Designing a minibinder against a 3-dehydroquinate synthase domain

The target is a 3-dehydroquinate synthase N-terminal domain-containing protein from the Bacteroidota/Chlorobiota group.

Target sequence: MRNITIESNNGSFNYSIISSIEGVIGKIEGIANSNSCFYILDSNVHKIYHDQFKHLFNEKNCFVLNATEEYKSFESIYKIYDFLLENNADRSSYIIVIGGGITGDTGSFAASTFMRGTRLIHVPTTLLAMVDSSIGGKTGVNYKKYKNFIGSFYEPEQVITSSKFLSTLKQEDVLSGMGEVLKYALIDSNFFDYCYSRLDGSLDLPEDDLLYLIGKSAQIKTMS

Starting binder: MDEEEEEERFIDAVLAIFESYLEELKEEVDEDDEELKKIVDRLEKLLEAFLNMKSKDQRLNWAQLLYYAFGDDLDDFIDEIIEVIEEIREEEKR

Structure prediction before any mutation:
Amino acid sequence: MRNITIESNNGSFNYSIISSIEGVIGKIEGIANSNSCFYILDSNVHKIYHDQFKHLFNEKNCFVLNATEEYKSFESIYKIYDFLLENNADRSSYIIVIGGGITGDTGSFAASTFMRGTRLIHVPTTLLAMVDSSIGGKTGVNYKKYKNFIGSFYEPEQVITSSKFLSTLKQEDVLSGMGEVLKYALIDSNFFDYCYSRLDGSLDLPEDDLLYLIGKSAQIKTMS
Amino acid sequence: MDEEEEEERFIDAVLAIFESYLEELKEEVDEDDEELKKIVDRLEKLLEAFLNMKSKDQRLNWAQLLYYAFGDDLDDFIDEIIEVIEEIREEEKR
């Protein structure tokens, strides 16, 4: 496990990178034991990881979001509001957003606006979400032809992820995330040297290397 | 055109675009901008690594990495790097 403190304009929060999905679930269970929790779940994560997560979820606490650009929209936001309202979410409730950038941006926008803000946790499941979209507090949806046009800046109380989410990514999603990692490597000499010796577009790395790659990328993103 | 020929054309196109933009960036870099010079050096190392790869599979993986890093527009990638440098420069002045 690797823990990073992310500094922001509104204080600081923890970013936990865990080497198992069981570890992610354990952290979520720790929060859920003492708090009301609602999950905004990426449809791809639901499809792939159903058996591992299913004991956390029921129809009253989990909303499955279609993880395509078409559904990064106010239509989805209104459905999330209905879900939260119907199930008695309030300002003290945690909204736990589990997925890639589409689910992250959409779910966190809903969390930022429902009752003028609820308690947000990100669980990024794609490399790009781990190193980019879960950091900086950008939330939002598309409007007409304009991508990411309506949104807010709303930082989570924490980010919880696992390097194991990378093992089921499509090659396209691996390359998209590694492209962002490459951008961070170009501005930090030590990280460039690390990545340069490993640049082949693959995430077939020892576990400690994956934790370092994700964590260092997130740290550099925070400083930019 | 078969799949192997398409892959070679893709590799060649990415390489040509990357070389062209790197040369343009080198002409635009301020001699006094040490951080931008470091980034140019790193881009040159990436180009050298690409040119030295022996297997087509390695070259394809590299080309795909660069393509996904830049999306469809290498100019946007270079502009983003320049913005990051300028933010670092502003942080150092504080």
């Amino acid at each position: 496990m690797r823990n990073i403190t992310i500094e922001s304009n509104n204080g600081s929060f923890n970013y936990s990178i865990i080497s198992s999905i069981e570890g992610v679930i354990g952290k979520i269970e720790g929060i859920a034991n003492s708090n009301s929790c609602f999950y905004i779940l990426d449809s791809n994560v639901h499809k792939i990881y159903h058996d591992q997560f299913k004991h956390l979820f029921n129809e009253k606490n989990c909303f499955v979001l279609n993880a395509t650009e078409e559904y990064k929209s106010f239509e989805s936001i209104y459905k999330i509001y209905d879900f939260l309202l119907e199930n008695n979410a309030d300002r003290s409730s945690y909204i736990i957003v589990i997925g890639g950038g589409i689910t992250g941006d959409t779910g966190s926008f809903a969390a930022s606006t429902f009752m003028r803000g609820t308690r947000l946790i990100h669980v990024p499941t794609t490399l790009l979400a781990m190193v980019d979209s879960s950091i900086g507090g950008k939330t939002g949806v598309n409007y007409k032809k304009y991508k990411n046009f309506i949104g807010s800046f709303y930082e989570p109380e924490q980010v919880i992820t696992s390097s194991k989410f990378l093992s089921t990514l499509k090659q396209e999603d691996v390359l998209s995330g590694m492209g962002e990692v490459l951008k961070y490597a170009l501005i930090d000499s030590n990280f460039f040297d690390y990545c340069y010796s490993r640049l082949d577009g693959s995430l077939d790395l020892p576990e400690d290397d994956l934790l370092y790659l994700i964590g260092k990328s997130a740290q550099i993103k925070t400083m930019s | 055109m078969d799949e192997e020929e398409e892959e070679e054309r893709f590799i060649d196109a990415v390489l040509a675009i990357f070389e062209s933009y790197l040369e343009e960036l080198k002409e635009e870099v301020d001699e006094d901008d040490e951080e931008l010079k470091k980034i140019v050096d790193r881009l040159e190392k990436l180009l050298e690594a690409f040119l030295n790869m022996k297997s087509k599979d390695q070259r394809l993986n590299w080309a795909q990495l660069l393509y996904y890093a830049f999306g469809d527009d290498l100019d946007d990638f270079i502009d983003e790097i320049i913005e990051v440098i300028e933010e670092i420069r502003e942080e150092e002045k504080r």

Nothing here is measured; every structure and outcome is a prediction.

Q: Binder R42 hydrogen-bonds to target S189 and the L186 backbone, while binder E80 forms a salt bridge with K183 (numbers above 94 always belong to the target). Does R42L/E80H reduce predicted binding?

A: Yes, sharply. L42 touches L186 and F192 without hydrogen bonds, and H80 makes no steady contact. Losing arginine's bonds is a plausible cause, though E80H may contribute.

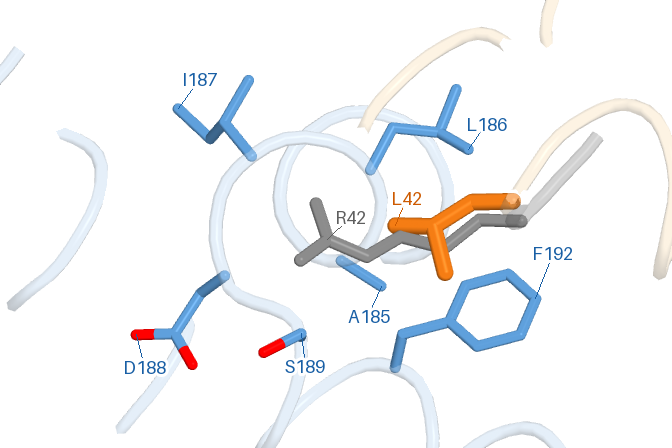
R42L near target L186, S189 and F192, with the old side chain gray, the new one orange and the target blue. These views use one predicted model apiece and draw its polar contacts as dashes; the description keeps to bonds found in a majority of the models.

Q: Binder A69 rests against target G179. What would you expect R42N/A69H, which also replaces that hydrogen-bonding arginine, to do to binding?

A: Weaken it, by the prediction. H69 bonds to the backbones of L175 and G179, but N42 loses both of arginine's hydrogen bonds, which may outweigh the gain.

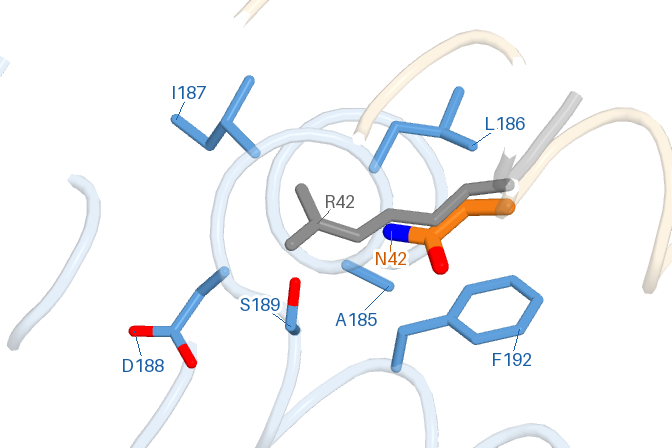
R42N near target L186, S189 and F192.

Q: Binder A49 touches target Y196, and R42 lies against L186, S189 and F192. In predicted binding, is R42H/A49M an improvement or a regression over the parent sequence, our best so far?

A: Neither; it performs on par, so the parent stays. M49 still touches Y196. H42 keeps the hydrogen bond to the L186 backbone, which may matter more than the one to S189.

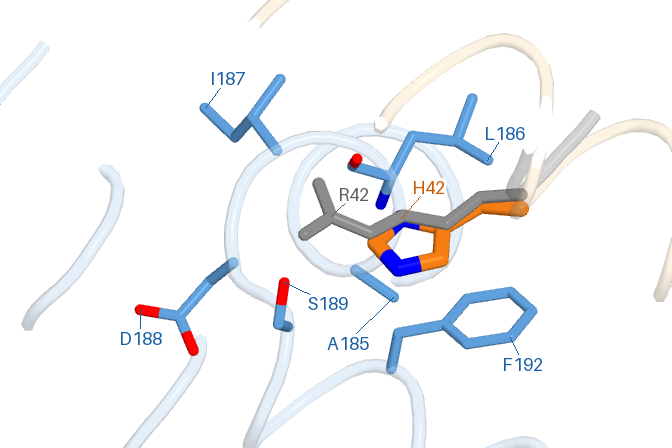
R42H near target L186, S189 and F192.

Q: On the binder's third helix, W62 contacts target L199 and L65 contacts M178. Does W62F/L65V reduce predicted binding?

A: No, it increases it, and this becomes the parent sequence. F62 keeps L199, while V65 meets L175, M178 and L182. Binder M53, Q58 and N61 gain contacts too, so the smaller side chains may let this region settle closer.

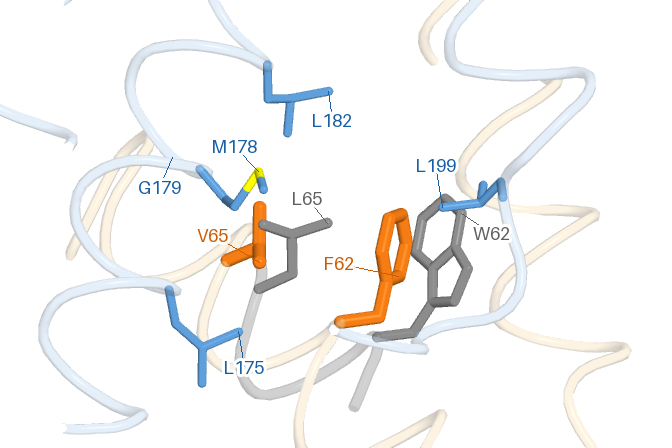
W62F/L65V with target L175, M178, L182 and L199.

Q: Binder N61 now hydrogen-bonds to target Q171 and the G201 backbone, and R42 retains its bonds to L186 and S189. What should R42I/N61I do to binding, if anything?

A: It is predicted to weaken it greatly. No reliable pose emerges, so there are no contacts to read. Isoleucine's side chain cannot hydrogen-bond, which probably costs two polar anchors.

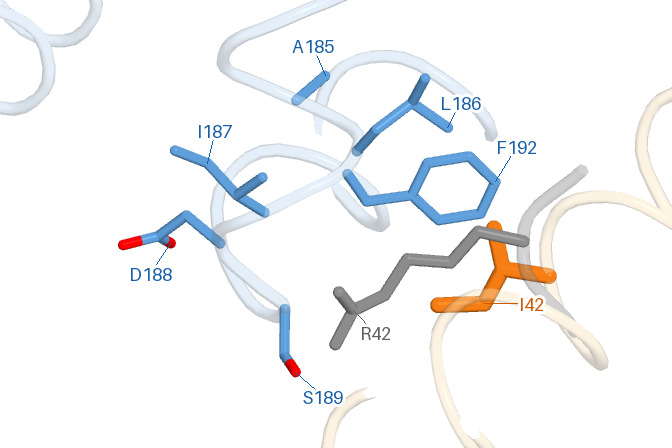
R42I, laid onto the parent's pose, near target L186, S189 and F192.

Q: Binder I39 grazes target L186 and I187, while A69 contacts G179 and K183. Is I39V/A69M a step forward or back in predicted binding?

A: A step forward, and both mutations are kept. V39 rests on L186, and M69 spans G179, L182, K183 and L186. Flexible methionine plausibly fills hydrophobic space that alanine leaves open, though neither mutation is tested alone.

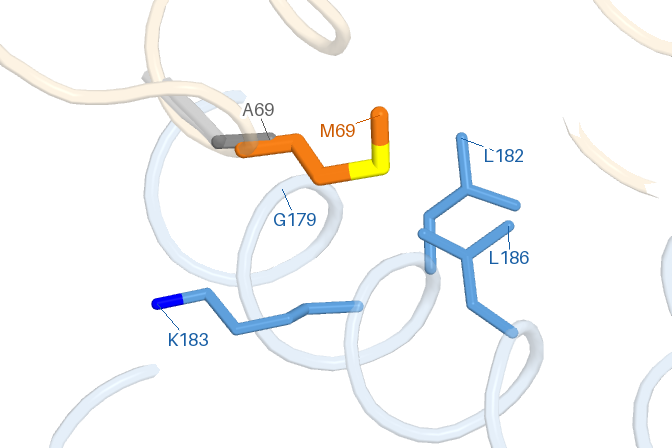
A69M with target G179, L182, K183 and L186.

Q: Binder Y68 hydrogen-bonds to target E172 and touches L175 and S176; E80 still pairs with K183. Does Y68F/E80K reduce predicted binding?

A: No, it increases it, giving a new parent sequence. Both polar links go, but F68 keeps L175 and S176, and K80 lies against K183. Binder V84 gains L186, while E87 and I88 gain I187, so better seating of the fourth helix may explain the result.

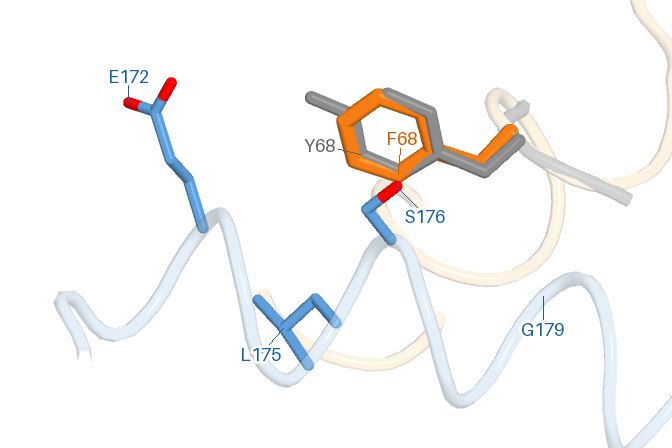
Y68F with target E172, L175 and S176.

Q: Binder V65 touches target L175, M178 and L182, and F68 touches L175 and S176. How would you expect V65M/F68Y to affect binding?

A: Hardly at all, in the prediction, and the parent stays. Y68 matches phenylalanine's contacts, suggesting that the ring matters more than the hydroxyl. M65 loses L182, as do binder L46 and F62, so the contacts do not explain the tie.

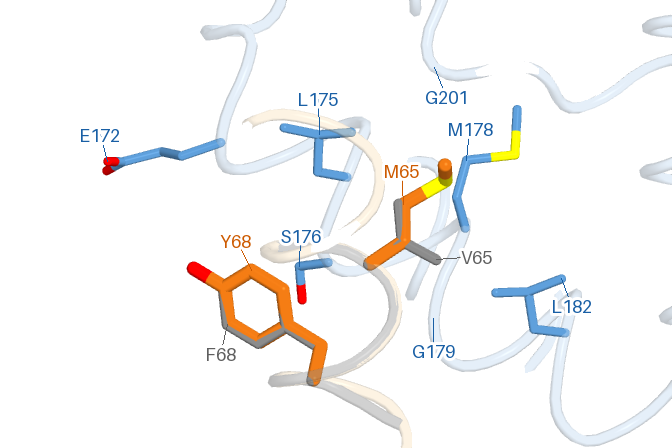
V65M/F68Y with target L175, S176, M178 and L182.

Q: Binder Q58 hydrogen-bonds to the target's D200 backbone and touches G201; R42 bonds to L186 and S189. Does R42H/Q58K improve on the parent's predicted binding or fall behind?

A: It falls far behind. H42 keeps the L186 bond, but K58 merely touches D200, and binder N61 loses its bond to G201. Since R42H is tolerated in round three, suspicion falls on Q58K, although the surrounding sequence differs.

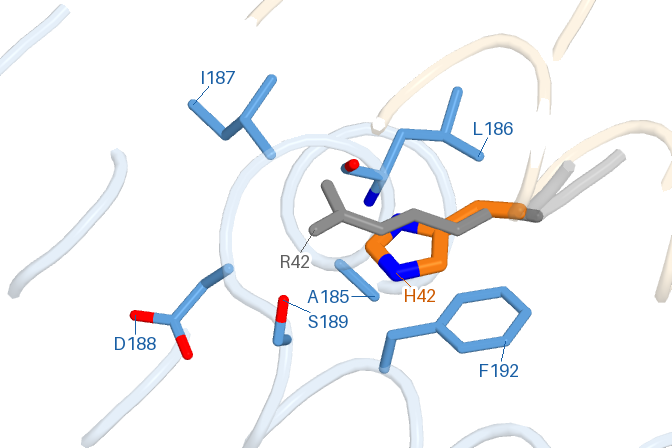
R42H near target L186, S189 and F192.

Q: Binder F77 and E86, on the fourth helix, have no steady target contact. Does F77Y/E86R reduce predicted binding?

A: Yes, it does. Y77 reaches target K183 and Y184, binder D72 gains a salt bridge to K183, and R86 finds no steady partner. However, M53 and Q58 let go of D200, so the gains may come at that loop's expense.

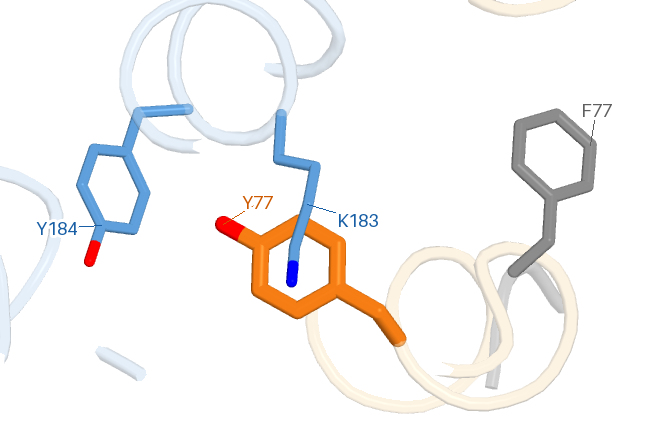
F77Y with target K183 and Y184, the old binder laid onto the new pose.

Q: Binder K45 lies against target F192 and Y196, and M69 against G179, L182 and K183. What would you expect of K45T/M69I?

A: Much weaker predicted binding. Both new residues keep the same partners, while M53 and Q58 again lose D200. Shorter, branched side chains may shift the binder, but the local contacts reveal no cause.

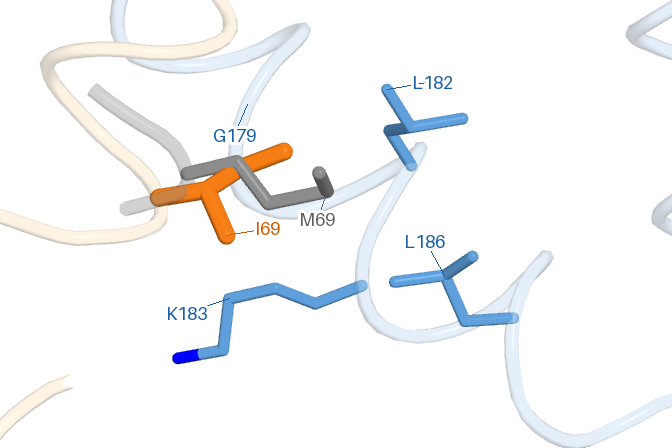
M69I with target G179, L182, K183 and L186.

Q: Binder K45 touches those two aromatic rings, and N61 bonds to target Q171 and G201. Is K45Y/N61L an improvement or a regression in predicted binding?

A: A large regression. Y45 keeps both rings, while L61 trades its hydrogen bonds for contact with L175 and L203. Hydrophobic contact seems a poor substitute there, though Y45 may share the blame.

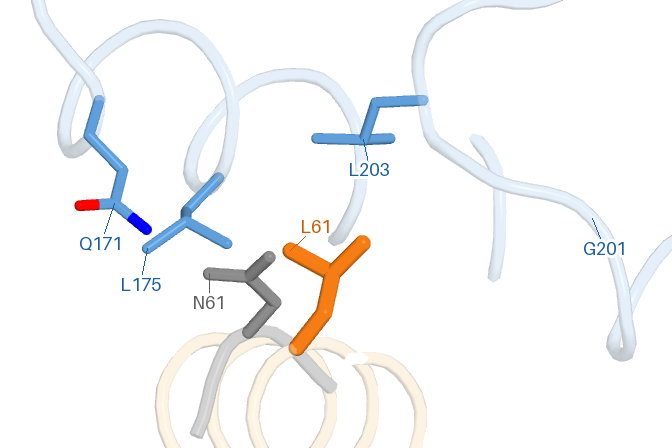
N61L with target Q171, L175, G201 and L203.

Q: Binder L66 only brushes target L182, while K45 rests on F192 and Y196. Does K45V/L66Q reduce predicted binding?

A: Yes, greatly. V45 keeps its partners, Q66 has no steady target contact, and F62 loses L182. Polar glutamine might disturb the binder's own packing, or position 45 might need lysine; the contacts cannot decide.

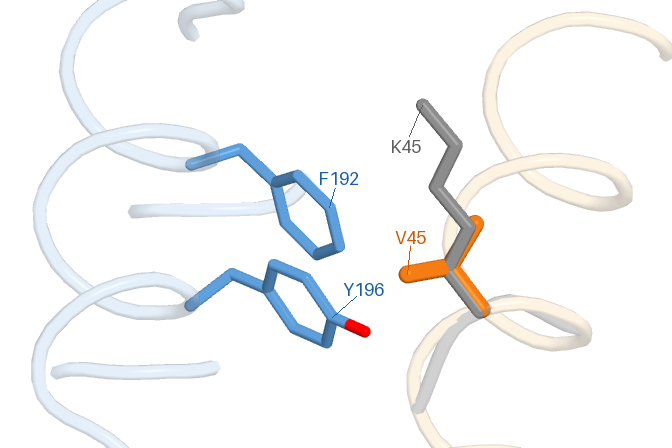
K45V with target F192 and Y196.

Q: Binder M53, in a loop, touches target L199 and D200, while N61 bridges Q171 and G201. What might M53T/N61S do to binding?

A: It is predicted to weaken it. T53 loses both contacts, and S61 bonds only to Q171. Both side chains are probably too short to reach the target's loop.

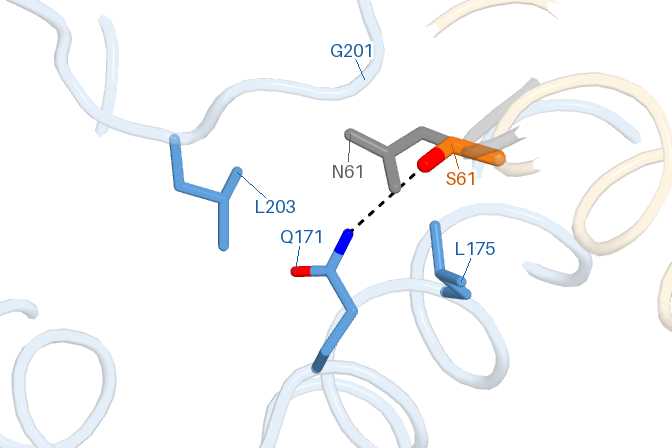
N61S with target Q171, L175, G201 and L203.

Q: Binder F62 contacts target L182 and L199, and the terminal R94 skims M223. Is F62V/R94P better or worse than the parent sequence in predicted binding?

A: Far worse. V62 scarcely reaches L199 and G201, and P94 has no steady contact. Valine likely leaves a gap where the ring sat, though a cost from proline cannot be excluded.

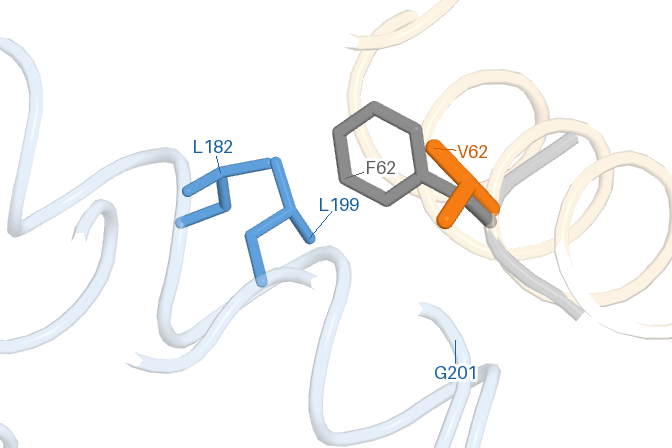
F62V with target L182, L199 and G201.

Q: Binder E87 touches target I187 and M223, and K45 touches F192 and Y196. Does K45F/E87Q reduce predicted binding?

A: Yes, sharply. F45 keeps both partners, and Q87 even adds S224 and a hydrogen bond to the I220 backbone. These contacts do not explain the drop, but every variant replacing K45 fares badly, hinting that the lysine matters.

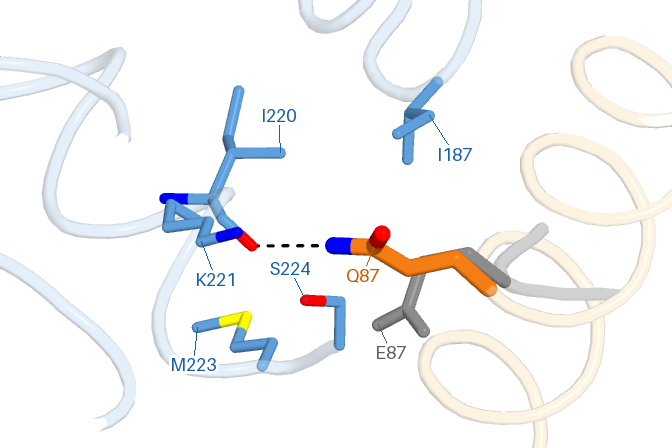
E87Q with target I187, I220, M223 and S224.

The best design comes from round seven. It carries I39V/W62F/L65V/Y68F/A69M/E80K and is predicted to bind far better than the start, with a confidently modelled interface.

Final binder: MDEEEEEERFIDAVLAIFESYLEELKEEVDEDDEELKKVVDRLEKLLEAFLNMKSKDQRLNFAQVLYFMFGDDLDDFIDKIIEVIEEIREEEKR

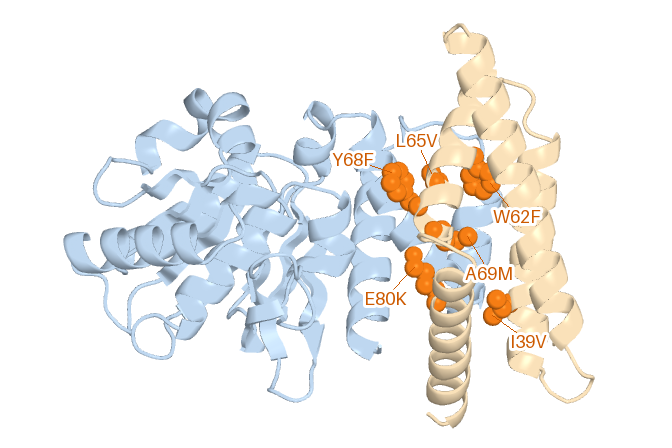
The final complex, with the target pale blue, the binder pale orange and side chains that differ from the start as orange spheres.

Because mutations come in pairs, preferences at single positions remain inferences. The predictions favor a fitted hydrophobic face on the binder's third helix, against target L175, M178, L182 and L199: phenylalanine at 62, valine or methionine at 65, an aromatic ring at 68 and methionine at 69. They also favor the fourth helix lying against target L186 and I187, with no need for a salt bridge from binder position 80.

Around that face, they favor hydrogen bonds to the target's backbone, from R42 (or perhaps histidine) to L186, Q58 to D200 and N61 to G201, along with M53 against the target's loop and K45 across F192 and Y196. They disfavor hydrophobic replacements at 42 or 61, small side chains at 53 or 62, replacing K45, and gaining contacts elsewhere while releasing target D200.